# Designing a minibinder for a RelE/ParE family toxin

The target is a bacterial type II toxin-antitoxin system RelE/ParE family toxin.

Target sequence: MTTYRAEYTPLFEKNLKRYRSMRRQIRREIGRVLQDPYAGTERLGKVPGGKDLRGCRSIRVTRNFRIIFVICEECRRIPECKFCFCEGLPDETVIFLTVGPHERAYAVREEPLEYAVAS

Starting binder: NDREFIREVFLKAFQELLRILEEYGIPEEISRKFRGKFIEKTMKIIKKYRKLFSKYSPDDKEAKEKIRKMLKKEIEKFMKELEKLISKHA

A model of the two together, with the target as the first chain:
Amino acid sequence: MTTYRAEYTPLFEKNLKRYRSMRRQIRREIGRVLQDPYAGTERLGKVPGGKDLRGCRSIRVTRNFRIIFVICEECRRIPECKFCFCEGLPDETVIFLTVGPHERAYAVREEPLEYAVAS
Amino acid sequence: NDREFIREVFLKAFQELLRILEEYGIPEEISRKFRGKFIEKTMKIIKKYRKLFSKYSPDDKEAKEKIRKMLKKEIEKFMKELEKLISKHA
Repeated sequence: MTTYRAEYTPLFEKNLKRYRSMRRQIRREIGRVLQDPYAGTERLGKVPGGKDLRGCRSIRVTRNFRIIFVICEECRRIPECKFCFCEGLPDETVIFLTVGPHERAYAVREEPLEYAVAS
Repeated sequence: NDREFIREVFLKAFQELLRILEEYGIPEEISRKFRGKFIEKTMKIIKKYRKLFSKYSPDDKEAKEKIRKMLKKEIEKFMKELEKLISKHA
């Protein structure tokens, strides 16, 4: 049995600080994801009124709080996945993208992660 | 192929980052932030080079080789800059 490696985006780190009161519960769900990121997690698609999250998954922290993440080997297999940082990471790695209230978690407007263009 | 080359370059770079962080004795809390910075920056570089590679036929080996050298140079420069920042935490 192999625990997945965890990596965290700057956005996730920012939101972990923002939602400090939820930190313990968030870390508990991180642990569950790392033990088996496919179990009890939801594949995401195009979010109505929101972003295209194909290649991502979510897990509930509470009824209104979600963690959004990618599993590197899964994301690499999905052509529609916009989160190409999985190319540079090993298999059995989870990248935690963001965490927050349901509406905010799915309305990912983080330019560096979605539409960032090298300049 | 181009995708496999990109993966090999960045996987090696990530492993080098882990080695540097260990060598400088960086605490995990800070190490995690440098790894996140690496992930954020490398995503931008990967997107750039995927686009650049896609402009040329697989049979244009001269162009592909030029692009491969450009990518290696860019990641080498970024890794040097990142190591400088890491060294300030030692």

All structures and binding outcomes here are computer predictions, not measurements.

## The binder's second helix and its surroundings

Q: If the starting design, our first template, acquires Arg35Asn and Ile46Trp, which way is binding predicted to move?

A: Downward, most likely. Binder residue 35 trades a salt bridge with the target's Glu7 for a hydrogen bond, which may hold an acid less firmly. Trp46 rests against the target's Glu87 instead of Cys84, and the binder's Arg50 loses its salt bridge there. Either mutation could be responsible.

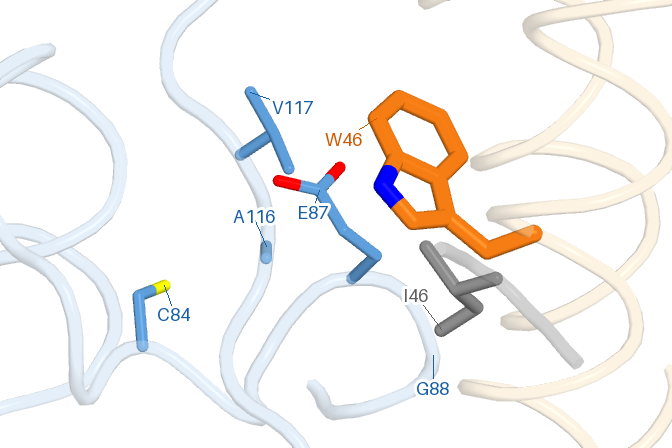
Ile46Trp near the target's Cys84 and Glu87, with the old side chain gray, the new one orange and target residues blue. The close-ups each come from a single predicted structure, whose polar contacts are dashed; a bond that most other predictions lack is treated as absent in the text.

Q: Is predicted binding tighter or looser after Phe14Glu and Arg32Trp?

A: Much looser, with no reliable placement of the mutant. In the template, Phe14 of the first helix covers the target's Arg5, Glu7, Leu89 and Pro90, while Arg32 touches its Tyr8 and pairs with its Glu13. Putting an acid against greasy residues and removing a salt bridge could both be costly.

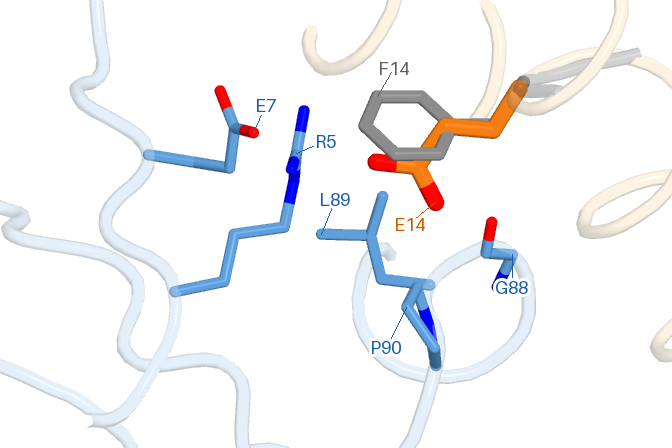
Phe14Glu laid onto the template's pose, near the target's Arg5, Glu7, Leu89 and Pro90.

Q: What is the expected outcome of Arg32Asp and Ile46Leu?

A: Probably greatly diminished binding, again without a trustworthy complex. Aspartate puts a negative charge where arginine pairs with the target's Glu13. That looks more disruptive than a leucine beside the target's Cys84, though neither is tested alone.

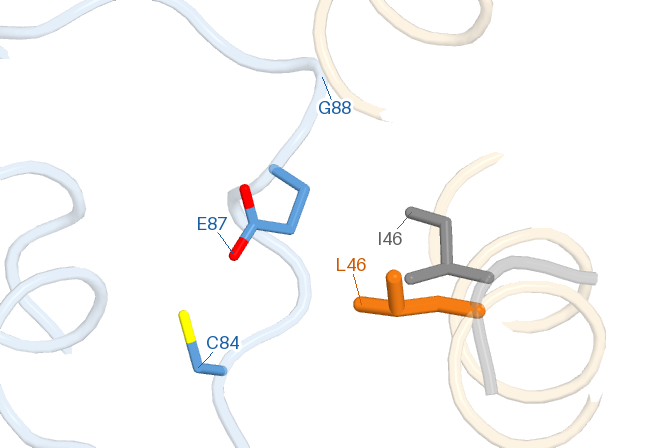
Ile46Leu near the target's Cys84, Glu87 and Gly88.

Q: Do Ile39Leu and Met43Val favour or disfavour binding?

A: Neither, by prediction, so the template stays. Leu39 keeps the target's Phe85 and Leu89 but loses Glu7, while Val43 keeps its Phe85 and adds Cys84 and Val117. This hydrophobic patch seems to tolerate some reshaping.

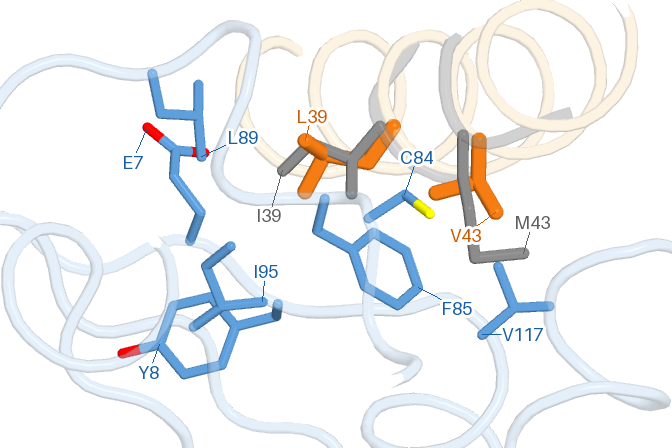
Ile39Leu and Met43Val near the target's Cys84, Phe85, Leu89 and Val117.

Q: After Gly36Tyr and Met43His, does predicted binding go down?

A: No, it goes up, and this mutant becomes the template. Gly36 only grazes the target's Tyr8 and Pro10, whereas tyrosine lies against its Thr9, Pro10 and Tyr115. His43 meets the target's Phe85, as methionine does. Filling the space beside glycine is a plausible gain, but the binder also shifts position and the mutations come together.

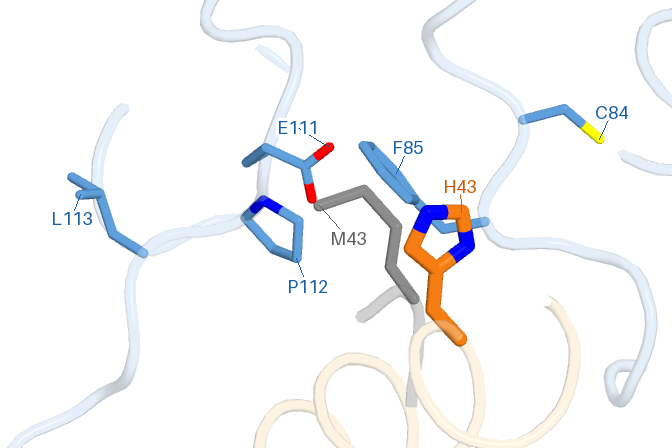
Met43His near the target's Cys84, Phe85 and Pro112.

## The binder's arginines and their neighbours

Q: Are Arg7Met and Phe10Tyr expected to increase affinity?

A: No; a large decrease is expected, and no dependable pose emerges. The binder's Arg7 hydrogen-bonds to the backbone of the target's Glu87 and Leu89 and forms a salt bridge with its Asp91. Methionine can do neither. Binder Phe10 only brushes the target's Gly88, so the added hydroxyl's effect is unclear.

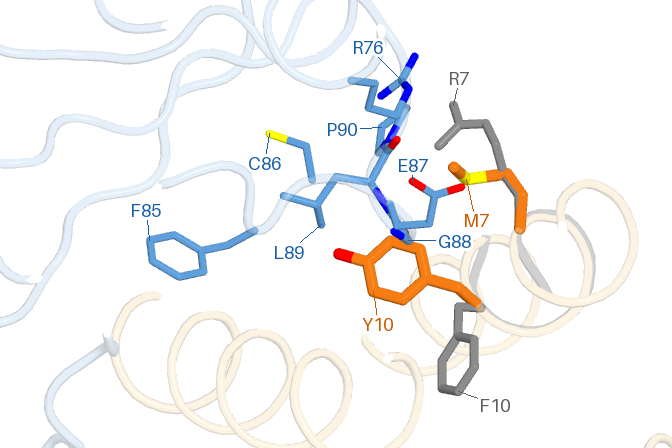
Arg7Met and Phe10Tyr laid onto the template's pose, near the target's Arg76 and Phe85 to Pro90.

Q: Suppose the template acquires Arg35Phe and His89Leu. Where would predicted binding go?

A: Sharply downward, with no convincing complex. Phenylalanine cannot replace Arg35's salt bridge to the target's Glu7. His89, in the binder's third helix, has no lasting target contact in this template, making the lost charge the likelier cause.

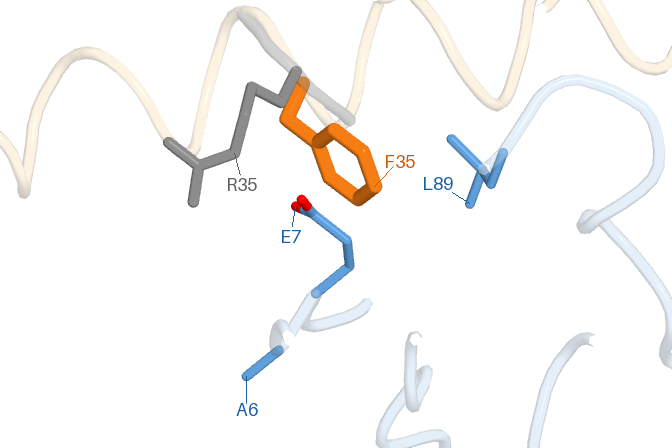
Arg35Phe laid onto the template's pose, near the target's Ala6, Glu7 and Leu89.

Q: Tighter or looser in the model after Tyr36Gly and Ile46Asn?

A: Looser. Returning to glycine gives up the ring's fit against the target's Thr9, Pro10 and Tyr115, and the binder's Arg7 loses its salt bridge to the target's Asp91. Asn46 touches the target's Glu87, as isoleucine does in this template, so suspicion falls mainly on the missing ring.

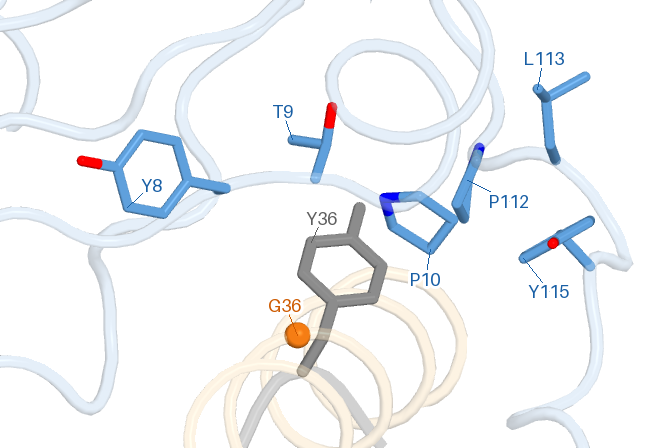
Tyr36Gly near the target's Thr9, Pro10 and Tyr115.

Q: What should we expect from Arg3Tyr and His43Ile?

A: Probably much weaker binding. The binder shifts, and neither new residue stays in touch with the target. Gone are Arg3's hydrogen bond to the target's Arg76 backbone, its salt bridge with Glu87, and His43's contact with the target's Phe85. Since valine is tolerated at binder position 43 in an earlier mutant, the arginine may be the greater loss.

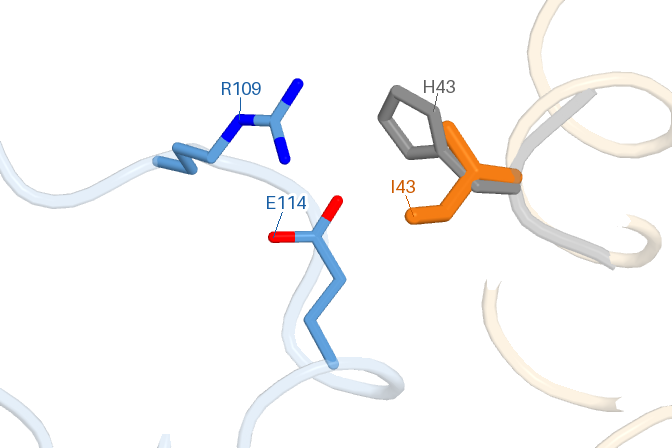
His43Ile with the old binder laid onto the new pose, near the target's Arg109 and Glu114.

## Around the target's Pro10, Glu87 and Pro90

Q: Does the model favour or disfavour Leu11Tyr and Lys33Leu for binding?

A: It strongly disfavours them. Leu11 nestles against the target's Gly88, Leu89 and Pro90, but tyrosine keeps only Pro90, perhaps being too bulky. The binder's Arg7 also loses the target's Asp91. Binder residue 33 has no persistent contact before or after.

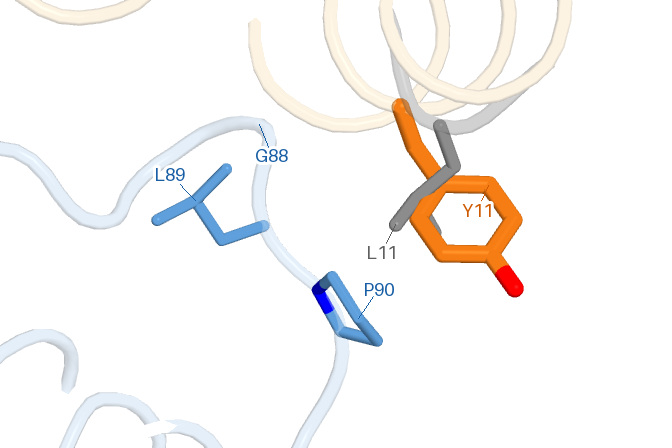
Leu11Tyr near the target's Gly88, Leu89 and Pro90.

Q: Is binding predicted to fall after Leu11Met and Tyr36Met?

A: No, it stays about level, and the template is kept. Met11 holds the target's Gly88 and Pro90 but not Leu89. Met36 retains tyrosine's partners and adds the target's Glu7 and Tyr8. Flexible hydrophobic chains may suit both sites, or a gain may offset a loss.

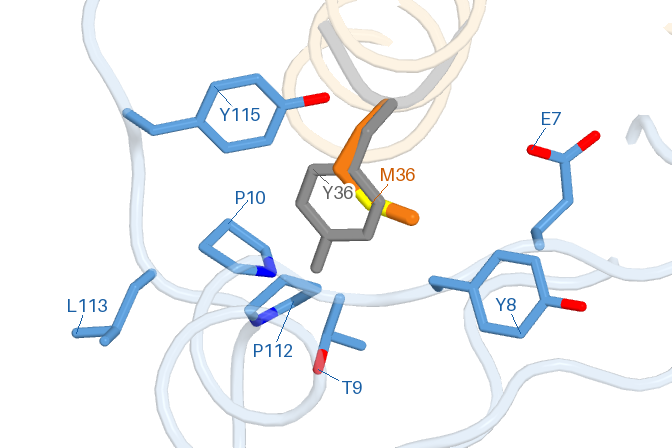
Tyr36Met near the target's Glu7 to Pro10 and Tyr115.

Q: Should Ile46Asn and Lys72Glu raise affinity?

A: Yes, an increase is expected, and both mutations enter the template. Asn46 still touches the target's Glu87, and a polar amide may suit that acid. Residue 72, in the binder's third helix, has no steady contact either way. The binder's Phe10 and Phe38 settle against the target's Gly88, while its Arg50 loses the Glu87 salt bridge. These contacts do not reveal which mutation helps.

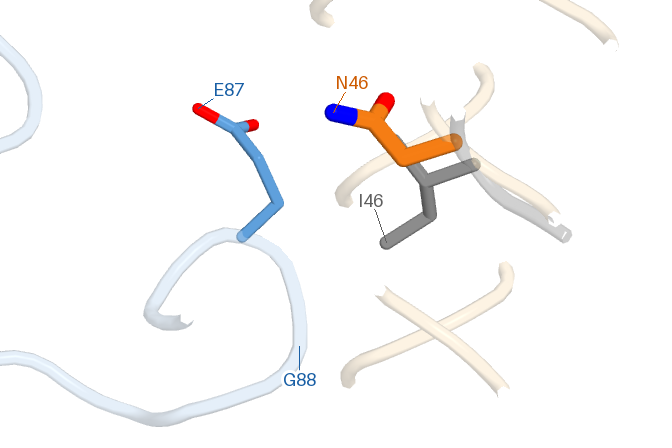
Ile46Asn near the target's Glu87 and Gly88.

Q: If the template takes on Phe14Leu and Tyr36Leu, which way does modelled binding move?

A: Downward, most likely. Leu14 keeps the target's Leu89 and Pro90 but misses Arg5. Leu36 loses the target's Thr9 and Pro10 and merely skims Tyr8. As methionine does reach those residues from binder position 36, length or shape may matter more there than aromaticity.

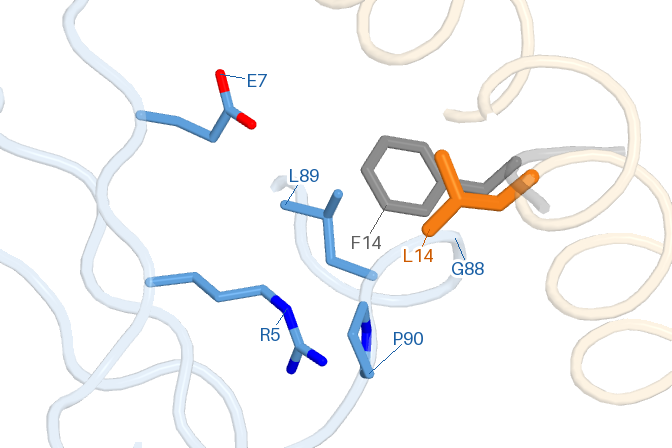
Phe14Leu near the target's Arg5, Leu89 and Pro90.

Q: Do Arg3Gln and Leu11Glu tighten or loosen predicted binding?

A: They loosen it. Gln3 keeps neither arginine's hydrogen bond to the target's Arg76 backbone nor its salt bridge with Glu87. Glu11 hardly reaches the nonpolar surface that leucine covers at the target's Leu89 and Pro90. A new hydrogen bond from the binder's His43 to the target's Glu87 apparently cannot compensate.

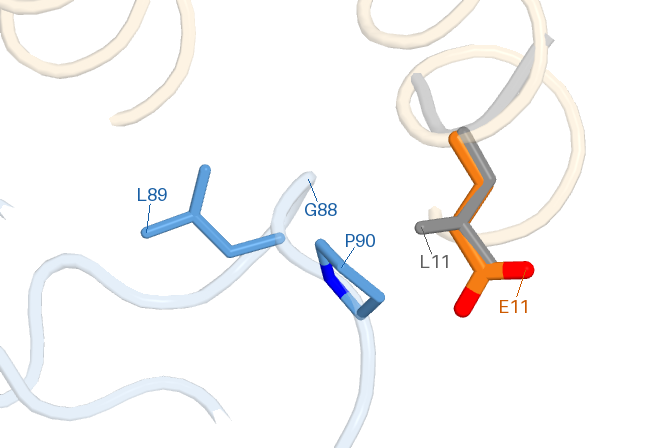
Leu11Glu near the target's Gly88, Leu89 and Pro90.

## Around the target's Gly88

Q: What is the expected effect of Phe38Tyr and Glu40Met?

A: Probably improved binding, and this mutant is the new template. Tyr38 keeps the ring against the target's Gly88 and adds a hydrogen bond to its backbone. Glu40 scarcely meets the target's Tyr115, whereas methionine makes a hydrophobic contact with its Pro112. Either or both could supply the gain.

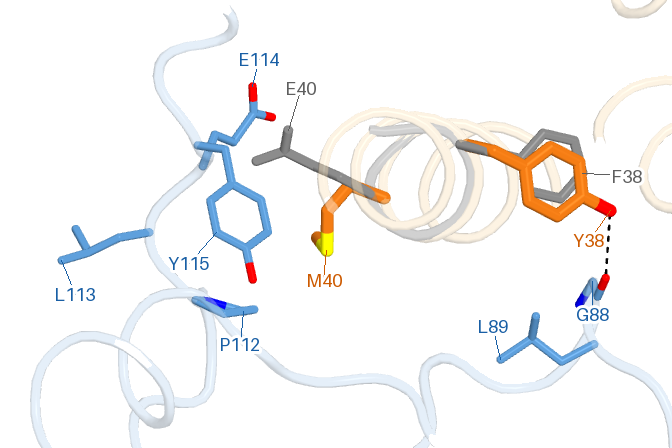
Glu40Met and Phe38Tyr near the target's Gly88, Pro112 and Tyr115.

Q: Are Phe10Arg and Leu18Lys predicted to favour or disfavour binding?

A: They heavily disfavour it. Arg10 keeps the target's Gly88 but loses Glu87, and the binder's Tyr38 comes away from Gly88 altogether. Lys18 loses leucine's faint contact with the target's Arg5. The new charges may upset the binder's hydrophobic packing, and its Arg50 regaining the Glu87 salt bridge is no rescue.

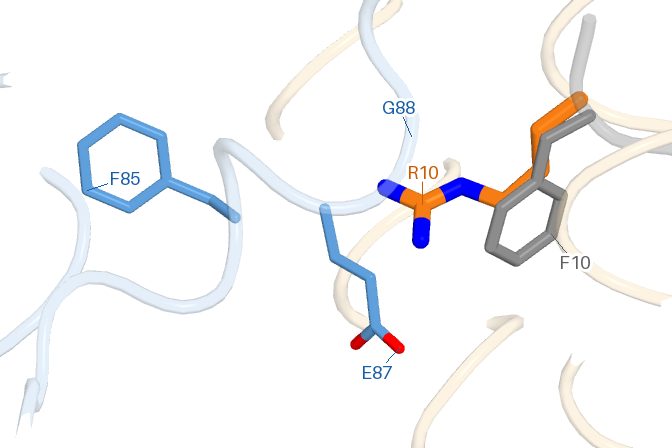
Phe10Arg near the target's Phe85, Glu87 and Gly88.

Q: After Leu18His and Thr42Leu, does modelled binding drop?

A: Yes, steeply, and the mutant has no credible pose. The binder's Leu18 and Thr42 only graze the target's Arg5 and Gly88 respectively, so contacts do not explain this. Disturbed packing within the binder is one possibility.

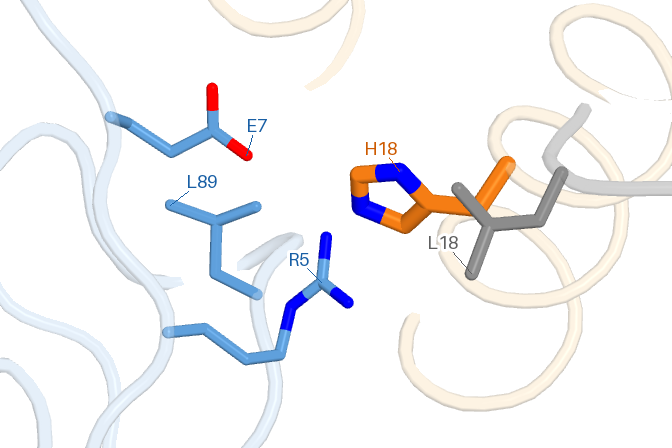
Leu18His laid onto the template's pose, near the target's Arg5, Glu7 and Leu89.

## What this target wants

The best design carries Gly36Tyr, Phe38Tyr, Glu40Met, Met43His, Ile46Asn and Lys72Glu. It is predicted to bind far better than the start, with a confidently modelled interface.

Final binder: NDREFIREVFLKAFQELLRILEEYGIPEEISRKFRYKYIMKTHKINKKYRKLFSKYSPDDKEAKEKIRKMLEKEIEKFMKELEKLISKHA

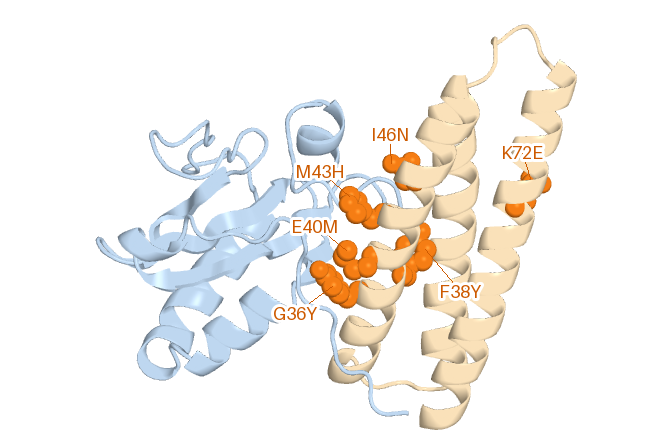
The final complex, with the target pale blue, the binder pale orange and side chains that differ from the start as orange spheres.

The predictions favour arginines at binder positions 3, 7, 32 and 35, pairing with the target's Glu87, Asp91, Glu13 and Glu7 respectively. For the target's Phe85 to Pro90 loop, they favour hydrophobic binder residues: phenylalanine at 10 and 14, leucine or methionine at 11, and isoleucine or leucine at 39. Binder position 36 appears to need a far-reaching side chain, tyrosine or methionine, against the target's Thr9 and Pro10.

The best design also sets Tyr38 on the target's Gly88 backbone, Met40 on its Pro112, His43 on its Phe85 and Asn46 beside its Glu87, though each arrives with a second mutation. With the same caution about paired changes, the predictions argue against replacing those arginines, putting charges at binder positions 10, 11 or 14, placing tyrosine at 11, shortening residue 36, or treating lightly contacting residues such as Leu18 as free to change.